# Editing a minibinder against a Gordonia MarR-type protein

The surface that the binder covered was mostly helical, with a short loop at one edge and a mixture of charged and hydrophobic side chains. It belongs to our target, an HTH marR-type domain-containing protein from Gordonia. Everything said here about structure and binding came from computational prediction, not from measurement.

Here is the target sequence: MTADDDRRPAAWRLFIENSVRVQTAVDERLRASNDMTLSDYHVLLLLSEAPEHQMRMRSLADRMVFSASRLTYQIGALGKRGWVCREPVPGDGRGAFACLTDAGFDAFSAAARQHSRDVDELFFAGLTPDDGSALETVLTRLAAHLDSTHLDTPTSIPSEEQP

And here is the starting binder, 83 residues long: QDEEERFLERKKEFAKRILRKLKKLFPPSDGSSPDFGYFLSRIIDRAEKYLRKLIKYLEKKGNTKNLPFFQEILRELEELRRQ

Co-folded model of the target and the binder:
Amino acid sequence: MTADDDRRPAAWRLFIENSVRVQTAVDERLRASNDMTLSDYHVLLLLSEAPEHQMRMRSLADRMVFSASRLTYQIGALGKRGWVCREPVPGDGRGAFACLTDAGFDAFSAAARQHSRDVDELFFAGLTPDDGSALETVLTRLAAHLDSTHLDTPTSIPSEEQP
Amino acid sequence: QDEEERFLERKKEFAKRILRKLKKLFPPSDGSSPDFGYFLSRIIDRAEKYLRKLIKYLEKKGNTKNLPFFQEILRELEELRRQ
Repeated sequence: MTADDDRRPAAWRLFIENSVRVQTAVDERLRASNDMTLSDYHVLLLLSEAPEHQMRMRSLADRMVFSASRLTYQIGALGKRGWVCREPVPGDGRGAFACLTDAGFDAFSAAARQHSRDVDELFFAGLTPDDGSALETVLTRLAAHLDSTHLDTPTSIPSEEQP
Repeated sequence: QDEEERFLERKKEFAKRILRKLKKLFPPSDGSSPDFGYFLSRIIDRAEKYLRKLIKYLEKKGNTKNLPFFQEILRELEELRRQ
């Protein structure tokens, strides 16, 4: 493959720019309609999918791709809203669970309806089902690559070069 | 015995609460929404998967006392999906 035939650089720019545009748009709509951020929504979603609506803080930070301190701050903020709580892990004095409350589930459920309409409008409406299948294939491959290189192995695309 | 009974009572309470909350989400009242439909399908799938594991556990233990409760919750989830 020559440099002129390789479309990956162009695709990379489009991916970064448009993923930011979509995320920003849905975040603004969540704030306006449900008084929550996209990150708040994502935490609540992950907890709603978890067994008994709880996850270890470390596992949740990994899924959010957050530092431990970033997640601790966010869980504290969600706690002040009554949406999540922290509970100790039995037999582990340093671990904690993040737990979804009934009020948190209700807030999440209300937001999920509006958020889904926004995703339909902002993302799905511009794509065909075949585009969806192609994206799933490519992004699944990317995820596998990132999983295999996430430790101390240098990546092909350093984060500081991302726009 | 007492620990197993408390464990199962907590699971029953959780299952009842989740079923009640999911019923409020069905049917999707705002028309066709592929993303909301996918969201509901995932939540139901995970609830059913969890219940099937619990039912299998109770069958292995021969726990005929508690099995019907969880089988009924599973049937209600299956009915809810058809809406």

The binder's first helix ran past the target's E52, H53, D102 and F105. Its second helix reached from the target's F124, across S116 and A112, to L45 and E49. Every edit was made in the binder, and each candidate was compared with the best design up to that point, which I'll call the parent sequence.

## 1. K11R and F14L

We began in the first helix with K11R and F14L, and predicted affinity was essentially unchanged. Arginine kept the lysine's salt bridge to the target's E52. Leucine still touched E52 but, unlike phenylalanine, missed the neighbouring H53. This edge of the site seemed tolerant, and the parent sequence stayed.

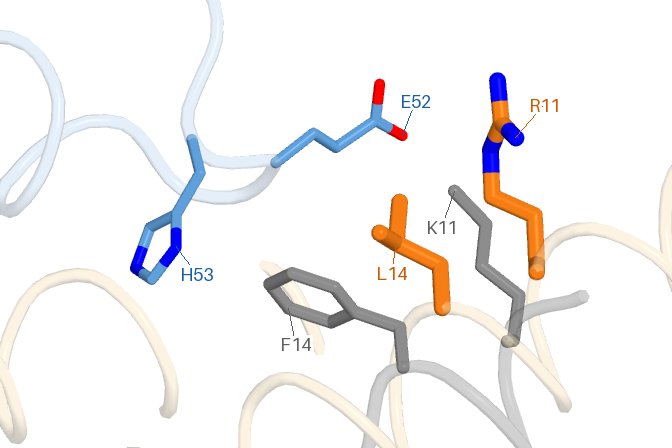
F14L and K11R beside the target's E52 and H53, with old side chains in gray, new ones in orange and target residues in blue. The close-ups each come from a single predicted structure, whose polar contacts are dashed; a bond that most other predictions lack is treated as absent in the text.

## 2. K21Y, R42H and R46Y

Combining K21Y, R42H and R46Y brought a large predicted loss. In the parent sequence, K21 had formed a salt bridge with the target's D106, R42 had formed one with E49, and R46 had rested against E49 too. The candidate could not be placed reliably on the target, so there were no new contacts to inspect. Removing so much positive charge opposite acidic residues was a plausible cause, though no single edit could be blamed.

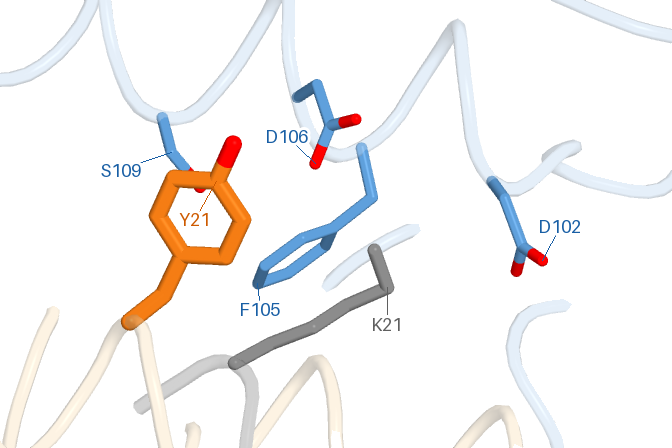
K21Y shown with the target's D102, F105, D106 and S109.

## 3. K21Q

K21Q, on its own, came out ahead in the prediction. Glutamine gave up the salt bridge to the target's D106, hydrogen-bonded to D102 and stayed against F105. Meanwhile the binder's K24 took over the pairing with D106. Perhaps a neutral amide suited a spot between an acid and an aromatic ring, given that a neighbour could supply the charge. This candidate became the parent sequence.

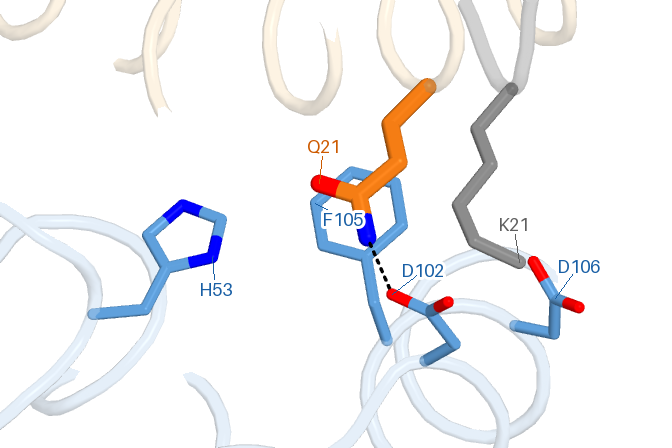
K21Q among the target's H53, D102, F105 and D106.

## 4. D30E and R42Q

With D30E and R42Q, predicted affinity was lower. Loop position 30 had no lasting contact with the target as either acid. In the second helix, however, glutamine lost the salt bridge that R42 had made with the target's E49 and found no substitute. That made R42Q the likelier culprit, and neither edit was kept.

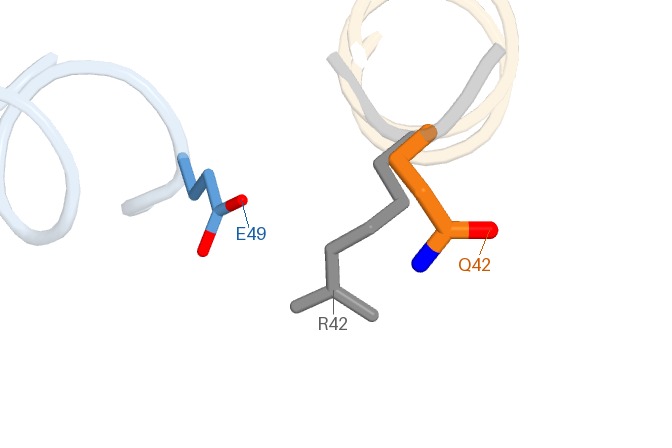
R42Q opposite the target's E49.

## 5. L25P

The single edit L25P fell far behind in the prediction. L25, at the end of the first helix, had leaned on the target's F105 while its backbone hydrogen-bonded to R113. With proline there, no trustworthy binding arrangement emerged. Proline lacks an amide hydrogen and restricts the backbone, so it may have distorted the helix end as well as removing the leucine's hydrophobic contact.

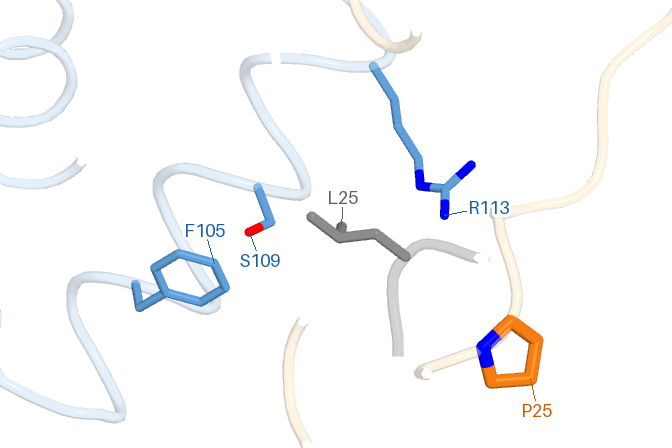
L25P, with the variant laid onto the earlier design's pose, near the target's F105, S109 and R113.

## 6. P34L, D35Y and F36Y

At the start of the second helix, P34L, D35Y and F36Y together gave a predicted gain. L34 kept proline's contact with the target's F124 and added a backbone hydrogen bond to D120. Y35 lay against the target's S116, V119 and F124, as aspartate had, and Y36 stayed against A112, R113 and S116. Both positions lost their hydrogen bonds to S116.

Why might that trade pay? An aromatic ring plausibly suited valine and phenylalanine better than a carboxylate did, and replacing proline freed a backbone amide to donate a hydrogen bond. The credit could not be divided, and all three edits were carried forward.

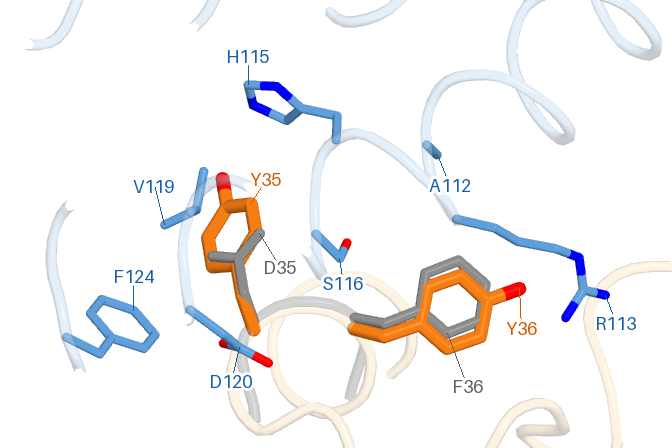
D35Y and F36Y with the target's A112, R113, H115, S116, V119, D120 and F124.

## 7. K11R, F14Q and L34R

The prediction hardly moved for K11R, F14Q and L34R. R11 again paired with the target's E52, while Q14 only grazed E52 and lost H53. R34 preserved both the backbone bond to the target's D120 and the contact with F124, presumably because the bond needs no particular side chain and arginine has a long nonpolar stem. The parent sequence was retained.

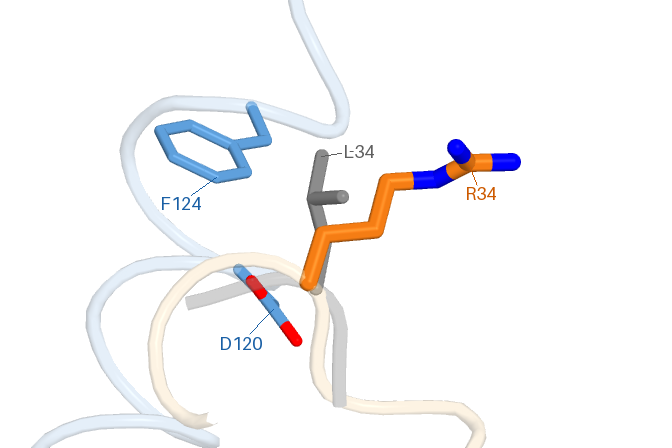
L34R next to the target's D120 and F124.

## 8. S29T and D30P

In the connecting loop, S29T and D30P produced neither a predicted gain nor a loss. Threonine made a hydrogen bond to the target's R113 that serine had not. Proline gave up a salt bridge to the target's R117, which D30 had acquired in this parent sequence. The effects may have cancelled, or both may have been minor, and the edits were set aside.

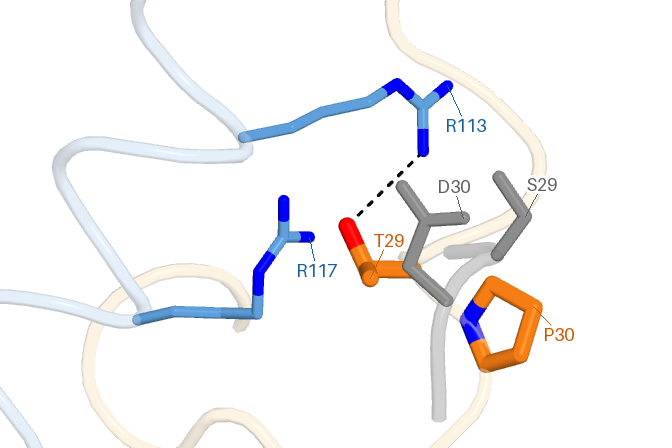
S29T and D30P with the target's R113 and R117.

## 9. F7Y, F14W and K24H

The candidate carrying F7Y, F14W and K24H came out behind in the prediction. Position 7 had no regular contact with the target before or after. Tryptophan touched the target's E52 but not H53. Histidine kept the backbone bond to R113 but lost K24's salt bridge to D106, and the binder's Q21 also let go of D102.

Earlier candidates had lost the H53 contact without penalty, so I would suspect the missing charge at position 24, although tryptophan's bulk could also have mattered.

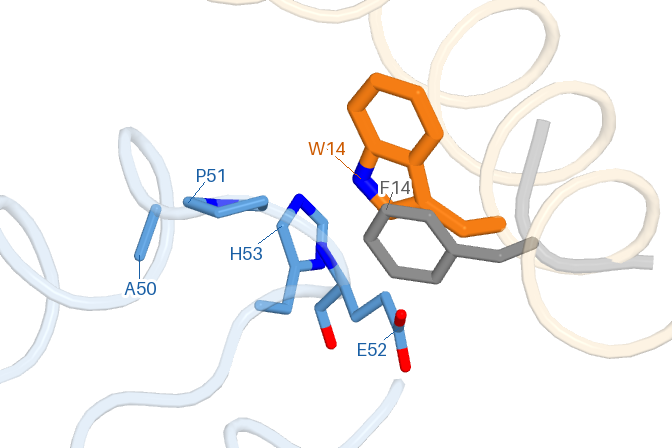
F14W beside the target's A50, P51, E52 and H53.

## 10. L22V and L34M

L22V with L34M left predicted affinity about where it was. L22 had only brushed the target's F105, so the shorter valine had little to lose. Methionine reproduced L34's contacts with the target's D120 and F124. The binder's R46 also picked up a salt bridge to E160, near the end of the target chain, with no evident benefit. Neither edit was adopted.

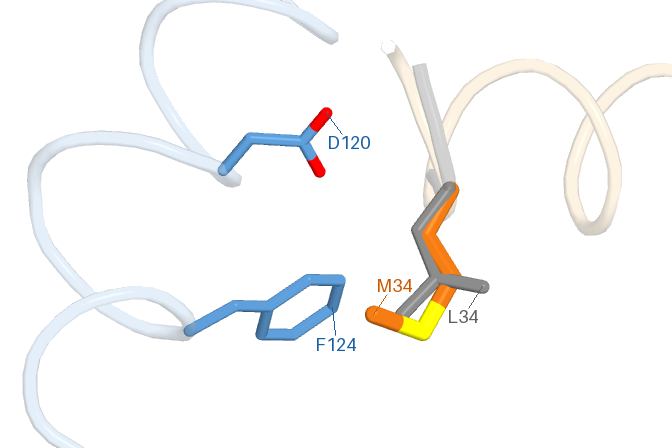
L34M alongside the target's D120 and F124.

## 11. F7M and R17F

A predicted loss followed F7M and R17F. Position 7 again stayed clear of the target. R17, in the first helix, had formed a salt bridge with the target's D102, whereas phenylalanine merely lay against it. A ring cannot balance a carboxylate's charge, which was the likeliest explanation, and we stayed with the parent sequence.

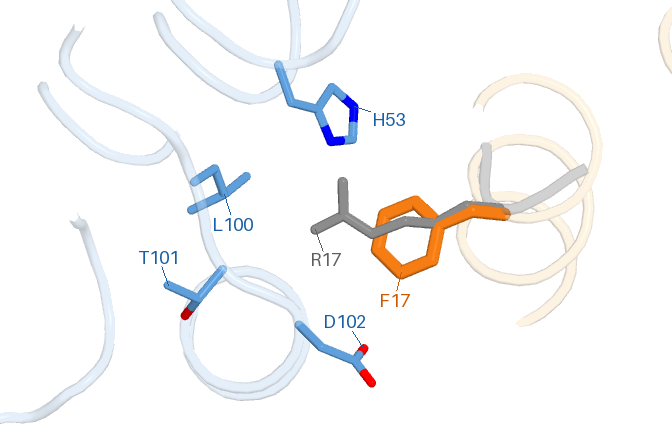
R17F near the target's H53, L100, T101 and D102.

## 12. R17K and I43L

Predicted affinity was higher with R17K and I43L. Lysine maintained the salt bridge to the target's D102. In the second helix, I43 had made only glancing contact with the target's S48 and F105, while leucine settled against S48 and E49. Moving the branch point farther from the backbone may have improved the fit, but the edits were not tested separately.

Both entered the parent sequence, even though the binder's Q21 lost its hydrogen bond to D102 and L25 slipped off F105.

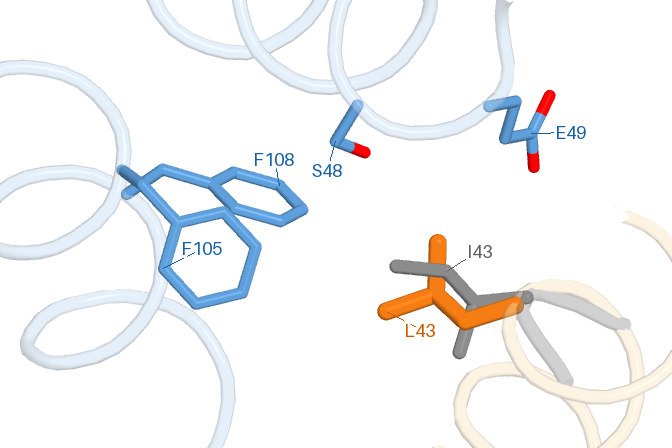
I43L with the target's S48, E49, F105 and F108.

## 13. P28D, Y35N and R46N

P28D, Y35N and R46N put the candidate behind in the prediction. Loop position 28 skimmed the target's R113 either way. N35 had the same target neighbours as tyrosine, S116, V119 and F124, but offered them a small polar group. N46 scarcely reached the target's E49, where arginine had rested. The binder's L25 and P27 also lost backbone bonds to R113, although other contacts formed nearby. Any of these changes might have contributed, and none was kept.

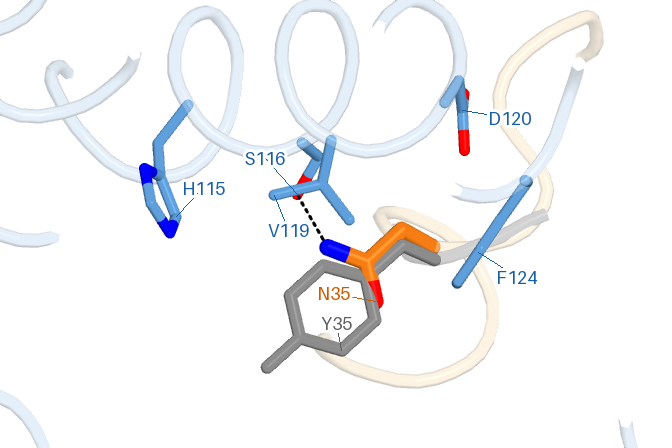
Y35N facing the target's H115, S116, V119, D120 and F124.

## 14. Y35F

Y35F alone finished level with the parent sequence in the prediction. Phenylalanine retained the contacts with the target's S116, V119 and F124, along with the backbone bond to D120. A few contacts elsewhere dropped away without apparent cost. The hydroxyl therefore looked dispensable, though tyrosine stayed in the design.

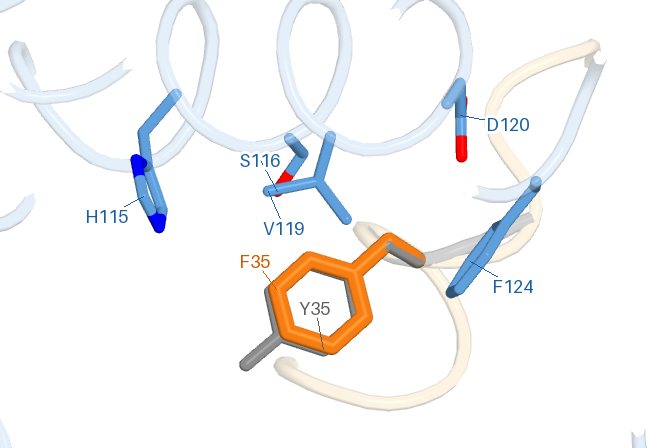
Y35F against the target's H115, S116, V119, D120 and F124.

## 15. P28L and L34E

No clear change in predicted affinity came from P28L and L34E. Leucine lost proline's faint contact with the target's R113. E34 kept the backbone bond to the target's D120 and still touched F124, despite bringing a negative charge near an aspartate. This suggested again that the backbone mattered more than the side chain here. The parent sequence stood.

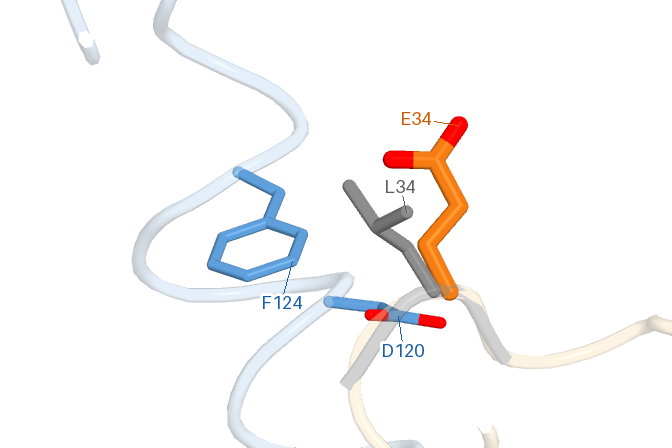
L34E close to the target's D120 and F124.

## 16. Q21I and S33N

For Q21I and S33N, predicted affinity was lower. Isoleucine touched the target's F105, just as glutamine had. In the loop, S33 had hydrogen-bonded to the target's D120 and to the backbone of S116; asparagine stayed against S116 but made neither bond. Serine's short hydroxyl probably had a geometry that the longer amide could not copy, though a cost from Q21I remained possible. Both edits were dropped.

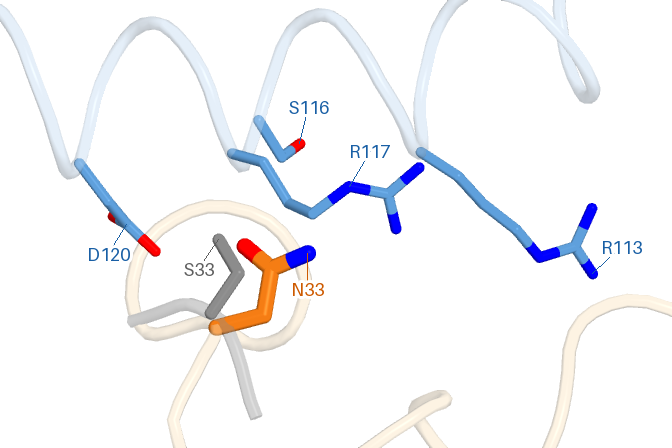
S33N with the target's R113, S116, R117 and D120.

## 17. I18L and F39M

I18L and F39M came out ahead in the prediction. In the first helix, L18 had less contact with the target's H53 than isoleucine had. In the second, M39 occupied the same hydrophobic patch as phenylalanine, formed by the target's L45, F108 and A112. Nearby, the binder's L43 now reached F108, and L25 returned to F105. Flexible methionine may have let its neighbours settle closer, but the contacts did not establish which edit helped. Both were kept.

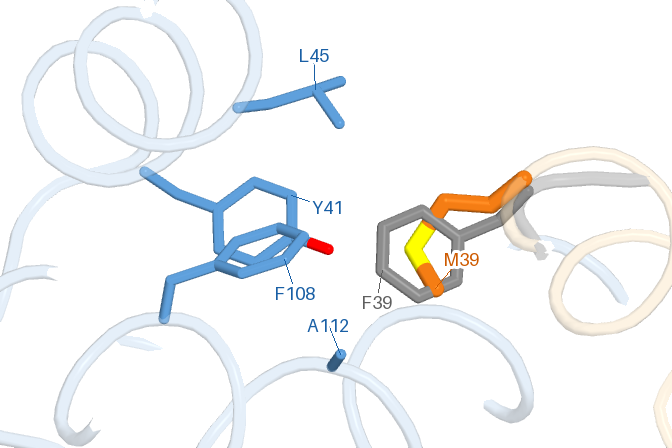
F39M among the target's Y41, L45, F108 and A112.

## What this target wants from a binder

That last candidate was the best overall. It carried R17K, I18L, K21Q, P34L, D35Y, F36Y, F39M and I43L, its interface was predicted with confidence, and its predicted affinity was far higher than the starting binder's.

Here is the final sequence: QDEEERFLERKKEFAKKLLRQLKKLFPPSDGSSLYYGYMLSRLIDRAEKYLRKLIKYLEKKGNTKNLPFFQEILRELEELRRQ

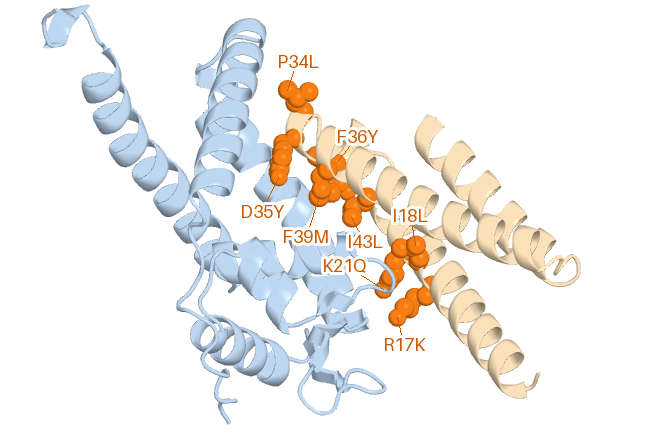
The whole final complex, with the target in pale blue, the binder in pale orange and side chains that differ from the start as orange spheres.

So what did the predictions favor? First, they favored hydrophobic coverage from the binder's second helix: an aromatic ring at 35 against the target's V119 and F124, tyrosine at 36 over A112 and R113, and methionine at 39 with leucine at 43 around F108. Most of these choices were supported only in combination.

Second, they favored positive side chains at binder positions 17, 24 and 42, facing the target's D102, D106 and E49, with R46 also beside E49. Position 21 was an exception, where neutral glutamine beat lysine next to the target's F105.

Third, they favored keeping the binder's L25 and S33, which met the target's R113, S116 and D120 on either side of the loop. Binder position 34 accepted leucine, arginine, methionine or glutamate, each preserving the backbone bond to D120. There was also latitude at the edge, with arginine at 11 and leucine or glutamine at 14.

The clearest thing to avoid was proline at binder position 25. With less certainty, since those edits came in groups, the predictions also argued against stripping the positive charges that faced the target's acids, putting a small polar residue at 35, or swapping S33 for asparagine.